The target is a GGDEF domain-containing protein from Actinomycetota.

Target sequence: MFTHDGLKDVLTHLAAPPLFYEELRREIARMERNGERFAILRLVLDLNFQKEVDVVNFSEAIVRATRGEELVARLGEFECAVLVRGNENAAENLLQRIAMNCTLQESALGFTTSHISSRAGESALDLLNRLDTLVLT

Starting nanobody (VHH), numbered sequentially along the chain: QVQLVESGGGLVQAGGSLRLSCGASGTLVSESIMGWYRQASGKQRELVASIMSPDNIVYADSVKGRFTISRDNAKNTVYLQMNSLKPEDTAVYYCKALVRRGNRYRTYWGQGTQVTVSS

In silico complex, binder last:
Amino acid sequence: MFTHDGLKDVLTHLAAPPLFYEELRREIARMERNGERFAILRLVLDLNFQKEVDVVNFSEAIVRATRGEELVARLGEFECAVLVRGNENAAENLLQRIAMNCTLQESALGFTTSHISSRAGESALDLLNRLDTLVLT
Amino acid sequence: QVQLVESGGGLVQAGGSLRLSCGASGTLVSESIMGWYRQASGKQRELVASIMSPDNIVYADSVKGRFTISRDNAKNTVYLQMNSLKPEDTAVYYCKALVRRGNRYRTYWGQGTQVTVSS
């Protein structure tokens, strides 16, 4: 597992899982108040690209593509997630920007993604369960 | 299997033009993010140009206004038109593809083609 202080990942400075779950709850509350949807974009580095430098480069490509209000987190050793403002189209557009940023890097990179859009009445657990049941391959 | 094959390199005088081609097999260039990189002797490989769509193209500052990346979906080929060539453009030029299949993205490289610009 990777090292963090409950807020930030030491290697990438991305949000750690506790901060991600806290922000997820805030995004759900915001959507319930004002009806504005969000999405979760999940990205996992492929087996052949799991050196520390790959994680750092991948996280930089993601951060460069995201807006200031969109939290980027490291949820596992080779897994990142983004809380995306908007629906499935916003998540797909962000994914395309991330992919473009990855092609601007010299190093080879491979990764797998999934994303879901929020639904009214879902808890954080409901959303995470939906995301976890998606086929990553 | 995805394969990228560069062609069109060679020797050209400064101020001249050259067109590189990257033929792809095993993927559609229309469904990939395609790019050109170059590596001069003793130097690190660097970006030259990358294309996601006609509206999303990136060029290195050193080649802006002189080089044009394009693709021909019917021929499954990406081109690099190089005009006003300079000796510092001398390098091996590589085609790169970031290929998406479903939810999976993976990078592939071509073998490279030599471009030499003489004074």

All structures and outcomes here come from computer prediction, not from experiment.

The variant L98->M/Y105->F outperformed the starting design in silico and was carried forward. Both edits were in CDR3. F105 kept the tyrosine's contacts with target L95, A99, F111 and T113, including the backbone hydrogen bond to F111, so this largely nonpolar patch seemed not to need the hydroxyl. M98 still touched target T103 but no longer A99. Binder R104 lost its salt bridge to target D46, and binder T107 lost a backbone hydrogen bond to target L109. The contacts did not explain the gain.

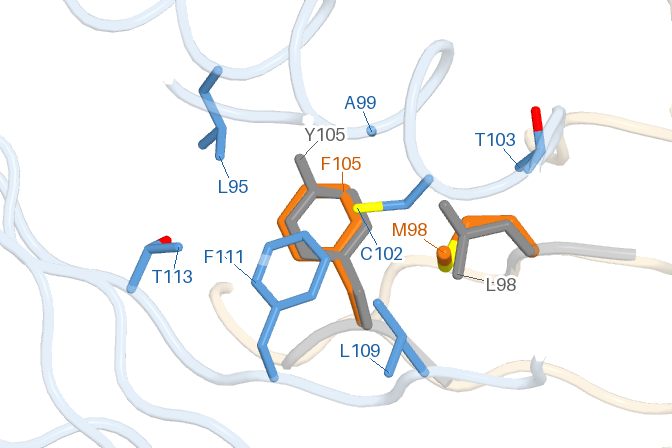
L98->M/Y105->F near target L95, A99, T103 and F111, with old side chains in gray, new ones in orange and target residues in blue. Dashes in these pictures mark polar contacts in a single prediction; the text goes by what most predictions agree on, which may be fewer bonds.

M98->L/T107->I underperformed the best design so far in silico and was dropped. In CDR3, leucine regained contact with target A99. Binder T107 had rested on target A108 and hydrogen-bonded to the backbone of L109, whereas isoleucine packed against L109 and paired with it backbone to backbone. Losing the threonine hydroxyl may have mattered, but the two edits could not be separated.

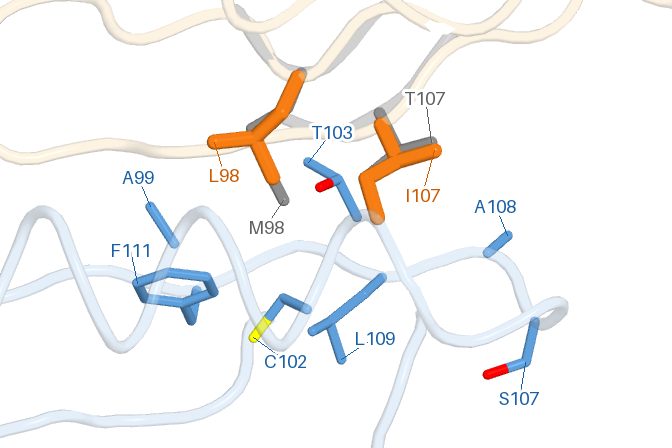
M98->L/T107->I beside target A99, T103, A108 and L109.

With R100->W/N103->Y, the design underperformed by a wide margin in silico and was discarded. Binder R100 had formed a salt bridge with target E92, while N103 had lain against target T113 with their backbones hydrogen-bonded. The variant could not be placed reliably on the target, so its contacts were unknown. Two bulky aromatics in CDR3, one replacing a paired charge, may have been too much to accommodate.

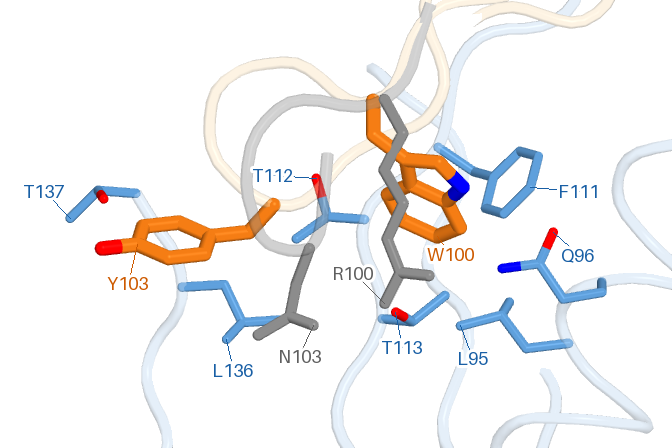
R100->W/N103->Y laid onto the earlier design's pose, near target L95, Q96, T112 and T113.

S32->I/I33->V/M52->L/R106->S outperformed in silico and became the best design so far. In CDR1, position 32 had no stable target contact before or after, and the smaller V33 still covered target A99, M100 and T103. In CDR2, L52 reached target Q96 as well as M100. In CDR3, serine gave up the arginine's salt bridge to target D46 and only grazed L109 and G110. A closer fit against the target helix carrying Q96 and M100 was plausible, though no single edit could take the credit.

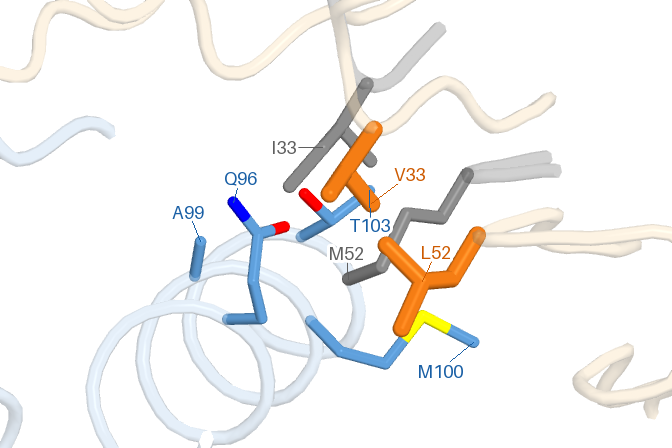
I33->V and M52->L against target Q96, A99, M100 and T103.

The pair M34->N/N103->Q underperformed in silico and was not kept. Position 34 in CDR1 made no lasting target contact in either form. Q103 preserved the backbone hydrogen bonds with target T113 but lost the packing against it, and binder K96 stopped packing on target T103. Residue 34 usually points into a nanobody's core, so a polar side chain there may also have unsettled the fold.

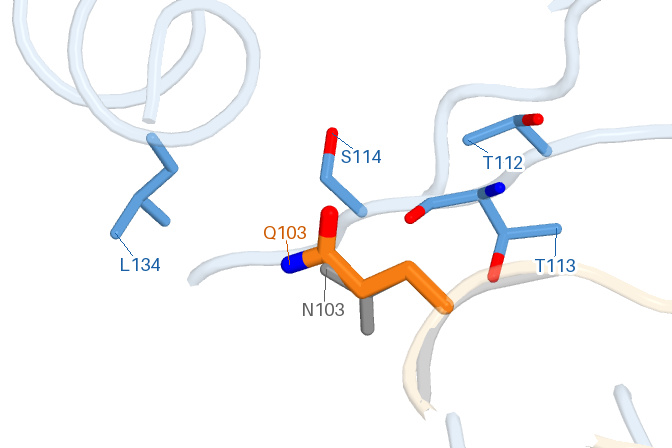
N103->Q beside target T112, T113 and S114.

I51->F/N103->K heavily underperformed in silico and was set aside. K103 retained the asparagine's contacts with target T113, while position 51 in CDR2 went from brushing target M100 to no consistent contact. Elsewhere, binder V33 lost target A99 and M100, and framework Y37 lost its hydrogen bond to the backbone of target Q105. A large ring at a normally inward-facing position could have displaced neighboring loops, although the lysine could not be cleared.

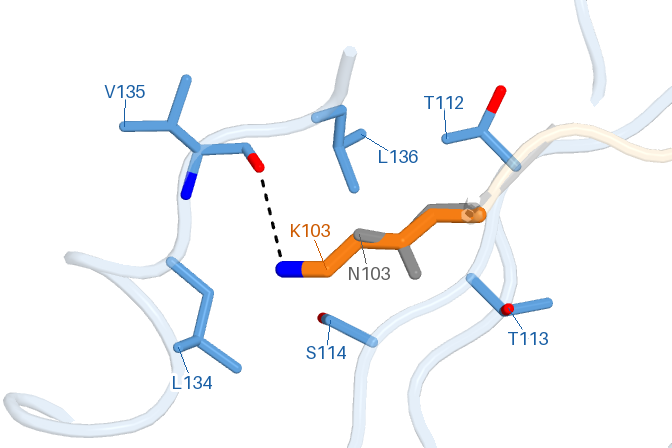
N103->K near target T112, T113 and L134.

On its own, L52->V underperformed in silico, so leucine stayed. Leucine had spanned target Q96 and M100, but valine reached only M100, and neighboring binder V58 lost its own contact with M100. The shorter, beta-branched side chain probably covered this face of the helix less well.

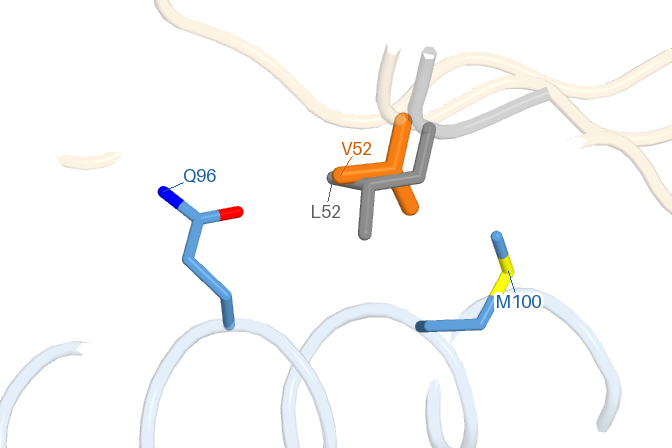
L52->V facing target Q96 and M100.

The variant M34->E/L52->I/N103->D/F105->L underperformed severely in silico and was abandoned. It yielded no dependable pose. Previously, binder L52 had packed on target Q96 and M100, N103 on T113, and F105 on L95, A99, F111 and T113, while M34 had stayed off the interface. A charge in the nanobody core and the loss of the aromatic ring were both plausible causes, and neither was isolated.

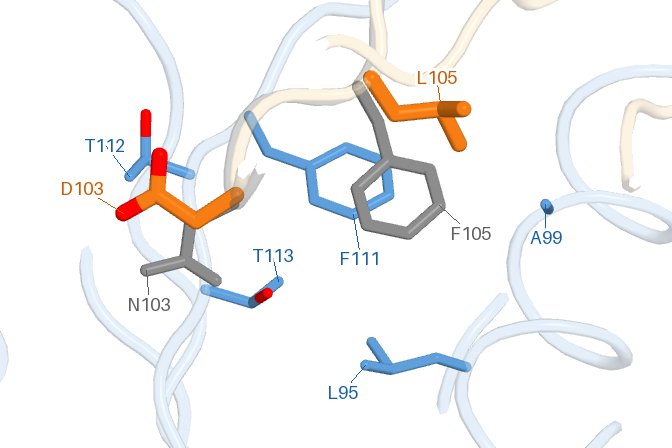
N103->D and F105->L laid onto the earlier design's pose, near target L95, A99, F111 and T113.

E31->V strongly outperformed the best design so far in silico and replaced it. Neither residue at this CDR1 position held a steady contact with the target. However, adjacent binder I32 now packed against target Q96 and A99, and framework R45 formed a salt bridge with target E106, while binder M98 lost contact with target F111. The effect therefore appeared indirect. Replacing a charged, flexible residue with valine may have let CDR1 settle against the helix.

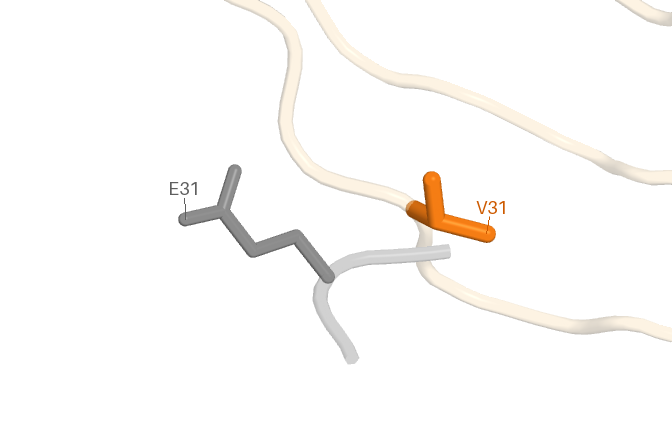
E31->V, with no target residue close enough to be drawn.

For L52->I/S106->Y, the outcome was a large underperformance in silico, and neither edit was retained. Y106 in CDR3 reached target F49 and G110, where serine had only skimmed L109. However, I52 lost target Q96, as did binder I32, and binder F105 and T107 lost target A99 and A108, respectively. The new contacts at the edge apparently did not make up for a looser fit elsewhere.

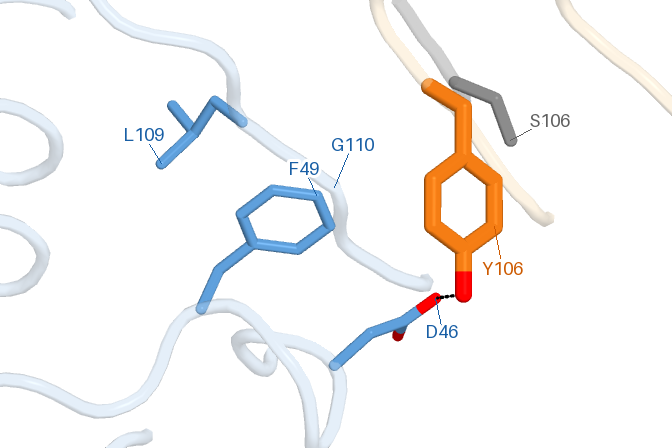
S106->Y near target D46, F49, L109 and G110.

V33->I/L52->M/M98->L/F105->Y, which restored four starting residues, greatly underperformed in silico and was rejected. I33 touched the same target residues as valine, but M52 lost target Q96, L98 lost C102 and Y105 lost T113. Binder I32 also came away from target Q96 and A99. The result supported the newer residues as a set, without ranking them.

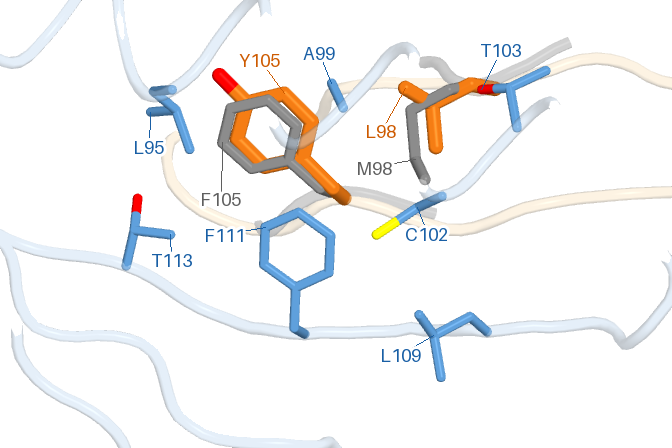
M98->L and F105->Y among target L95, A99, C102, F111 and T113.

The single edit M98->L underperformed in silico, leaving methionine in place. Methionine had touched target A99 and C102, whereas leucine touched only A99. Binder I32, F105 and T107 also lost their contacts with target Q96, A99 and A108, respectively. A flexible, unbranched chain seemed to fit here better, consistent with every earlier comparison at this position.

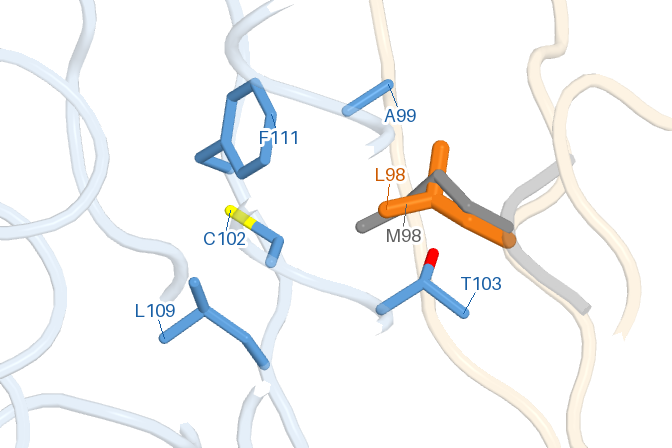
M98->L beside target A99, C102 and T103.

S50->V/K96->D underperformed in silico and went no further. In CDR2, V50 added target T103 and L104 to the serine's contact with M100. In CDR3, K96 had hydrogen-bonded to the backbone of target T103, Q105 and S107, but aspartate made only glancing contact with T103. A lysine amine can donate to several backbone carbonyls, which a short carboxylate cannot, making this the likelier source of the loss.

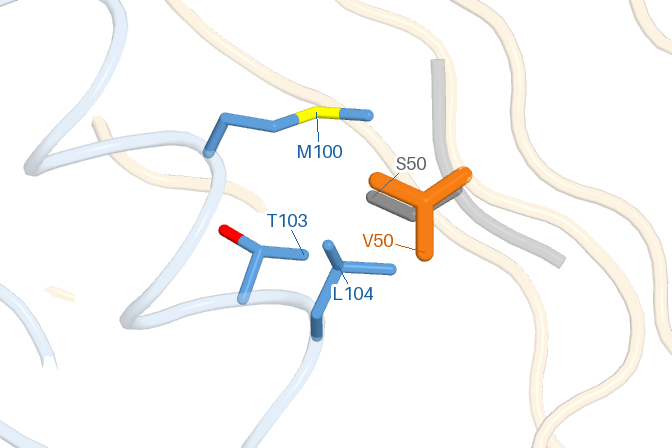
S50->V against target M100, T103 and L104.

S50->L performed about the same in silico as the best design so far, and serine was kept. Leucine extended the packing from target M100 to T103 and L104, while binder I32 lost target A99 and binder M98 lost target C102. The site accepted a larger nonpolar residue, but the gains and losses may have canceled.

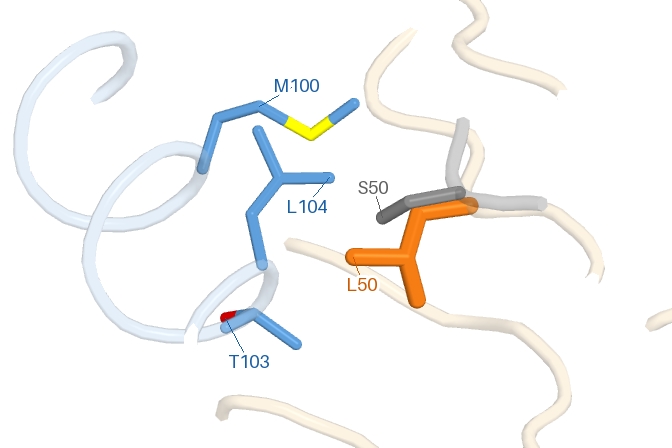
S50->L against target M100, T103 and L104.

L52->I/R104->F markedly underperformed in silico and was not adopted. This time I52 kept both target Q96 and M100. F104 in CDR3 traded the arginine's salt bridge with target D46 for packing on T112, and binder I32 and F105 lost contacts on the helix. The missing charge may have contributed, but that bridge had also vanished in an earlier improved variant, and every variant carrying I52 had fared poorly.

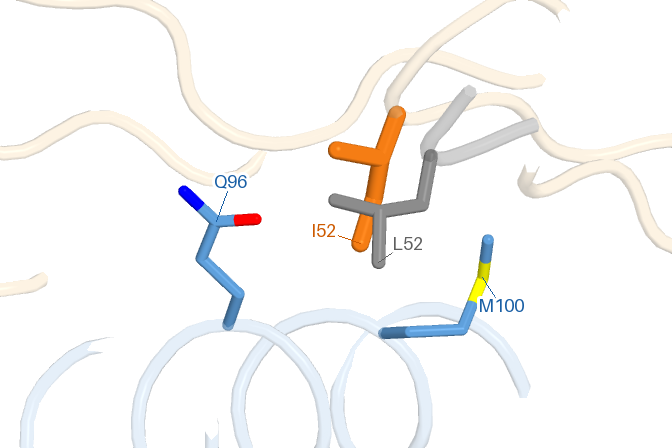
L52->I facing target Q96 and M100.

Combining I32->T/S50->D/L52->A/V58->L produced a design that underperformed substantially in silico and was dropped. T32 lost target Q96 and scarcely reached A99, A52 lost Q96 and only brushed M100, and L58 kept L104 but lost M100. D50 placed a charge against target M100, and framework Y37 lost hydrogen bonds to the backbone of target L104 and Q105. Together, the edits probably removed too much nonpolar cover from the helix.

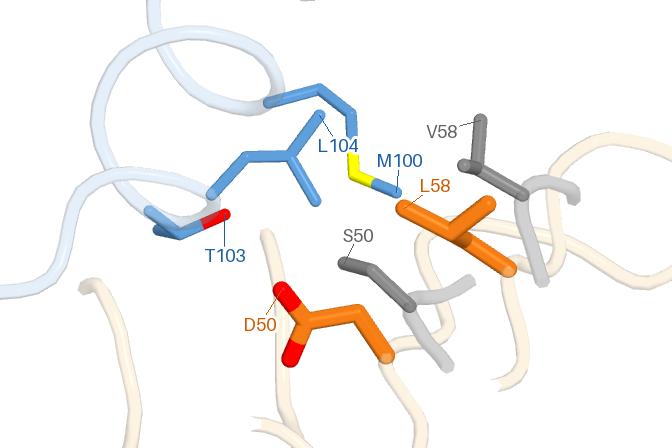
S50->D and V58->L near target M100, T103 and L104.

S106->I came out roughly level in silico and was not carried forward. Like tyrosine before it, isoleucine reached target F49 and G110. Meanwhile, binder K96 lost its hydrogen bond to the backbone of target T103, and binder F105 lost target A99. Extra packing at this edge again brought no evident benefit.

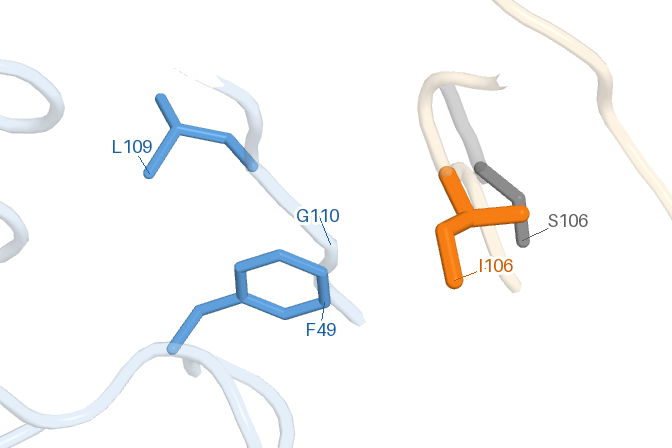
S106->I near target F49, L109 and G110.

The best design overall carried E31->V/S32->I/I33->V/M52->L/L98->M/Y105->F/R106->S. It far outperformed the starting design in silico, and its interface was predicted with confidence.

Final sequence: QVQLVESGGGLVQAGGSLRLSCGASGTLVSVIVMGWYRQASGKQRELVASILSPDNIVYADSVKGRFTISRDNAKNTVYLQMNSLKPEDTAVYYCKAMVRRGNRFSTYWGQGTQVTVSS

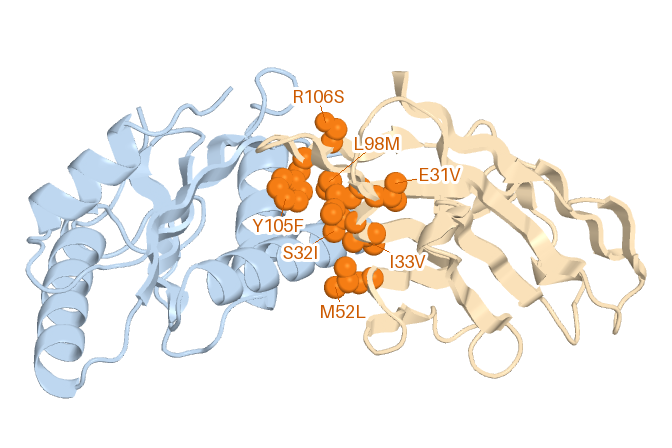
The whole final complex, with the target in pale blue, the binder in pale orange and side chains that differ from the start as orange spheres.

The predictions favored close nonpolar cover of the target helix from L95 to L104, supplied by binder I32, V33, L47, L52, V58, M98 and F105. Single edits supported leucine over valine at binder position 52, methionine over leucine at 98, and valine over glutamate at 31, just off the interface. The aromatic F105 linked the helix to the target strand at F111 and T113.

Around that patch, the favored design used binder Y37 and K96 to hydrogen-bond to the target backbone at the end of the helix and in the following loop. Binder N103, F105 and T107 bonded to the backbone of target T113, F111 and L109, respectively. Binder R45, R100 and R104 paired with target E106, E92 and D46, although none of these salt bridges was tested alone.

Larger aliphatic residues at binder positions 50 and 106 were tolerated without a predicted gain. The predictions argued against shortening L52 and, less firmly because the edits came in groups, against isoleucine at 52, acids at 50 or 96, polar residues at 34, a bulky ring at 51, and replacing R100, N103, R104 or T107.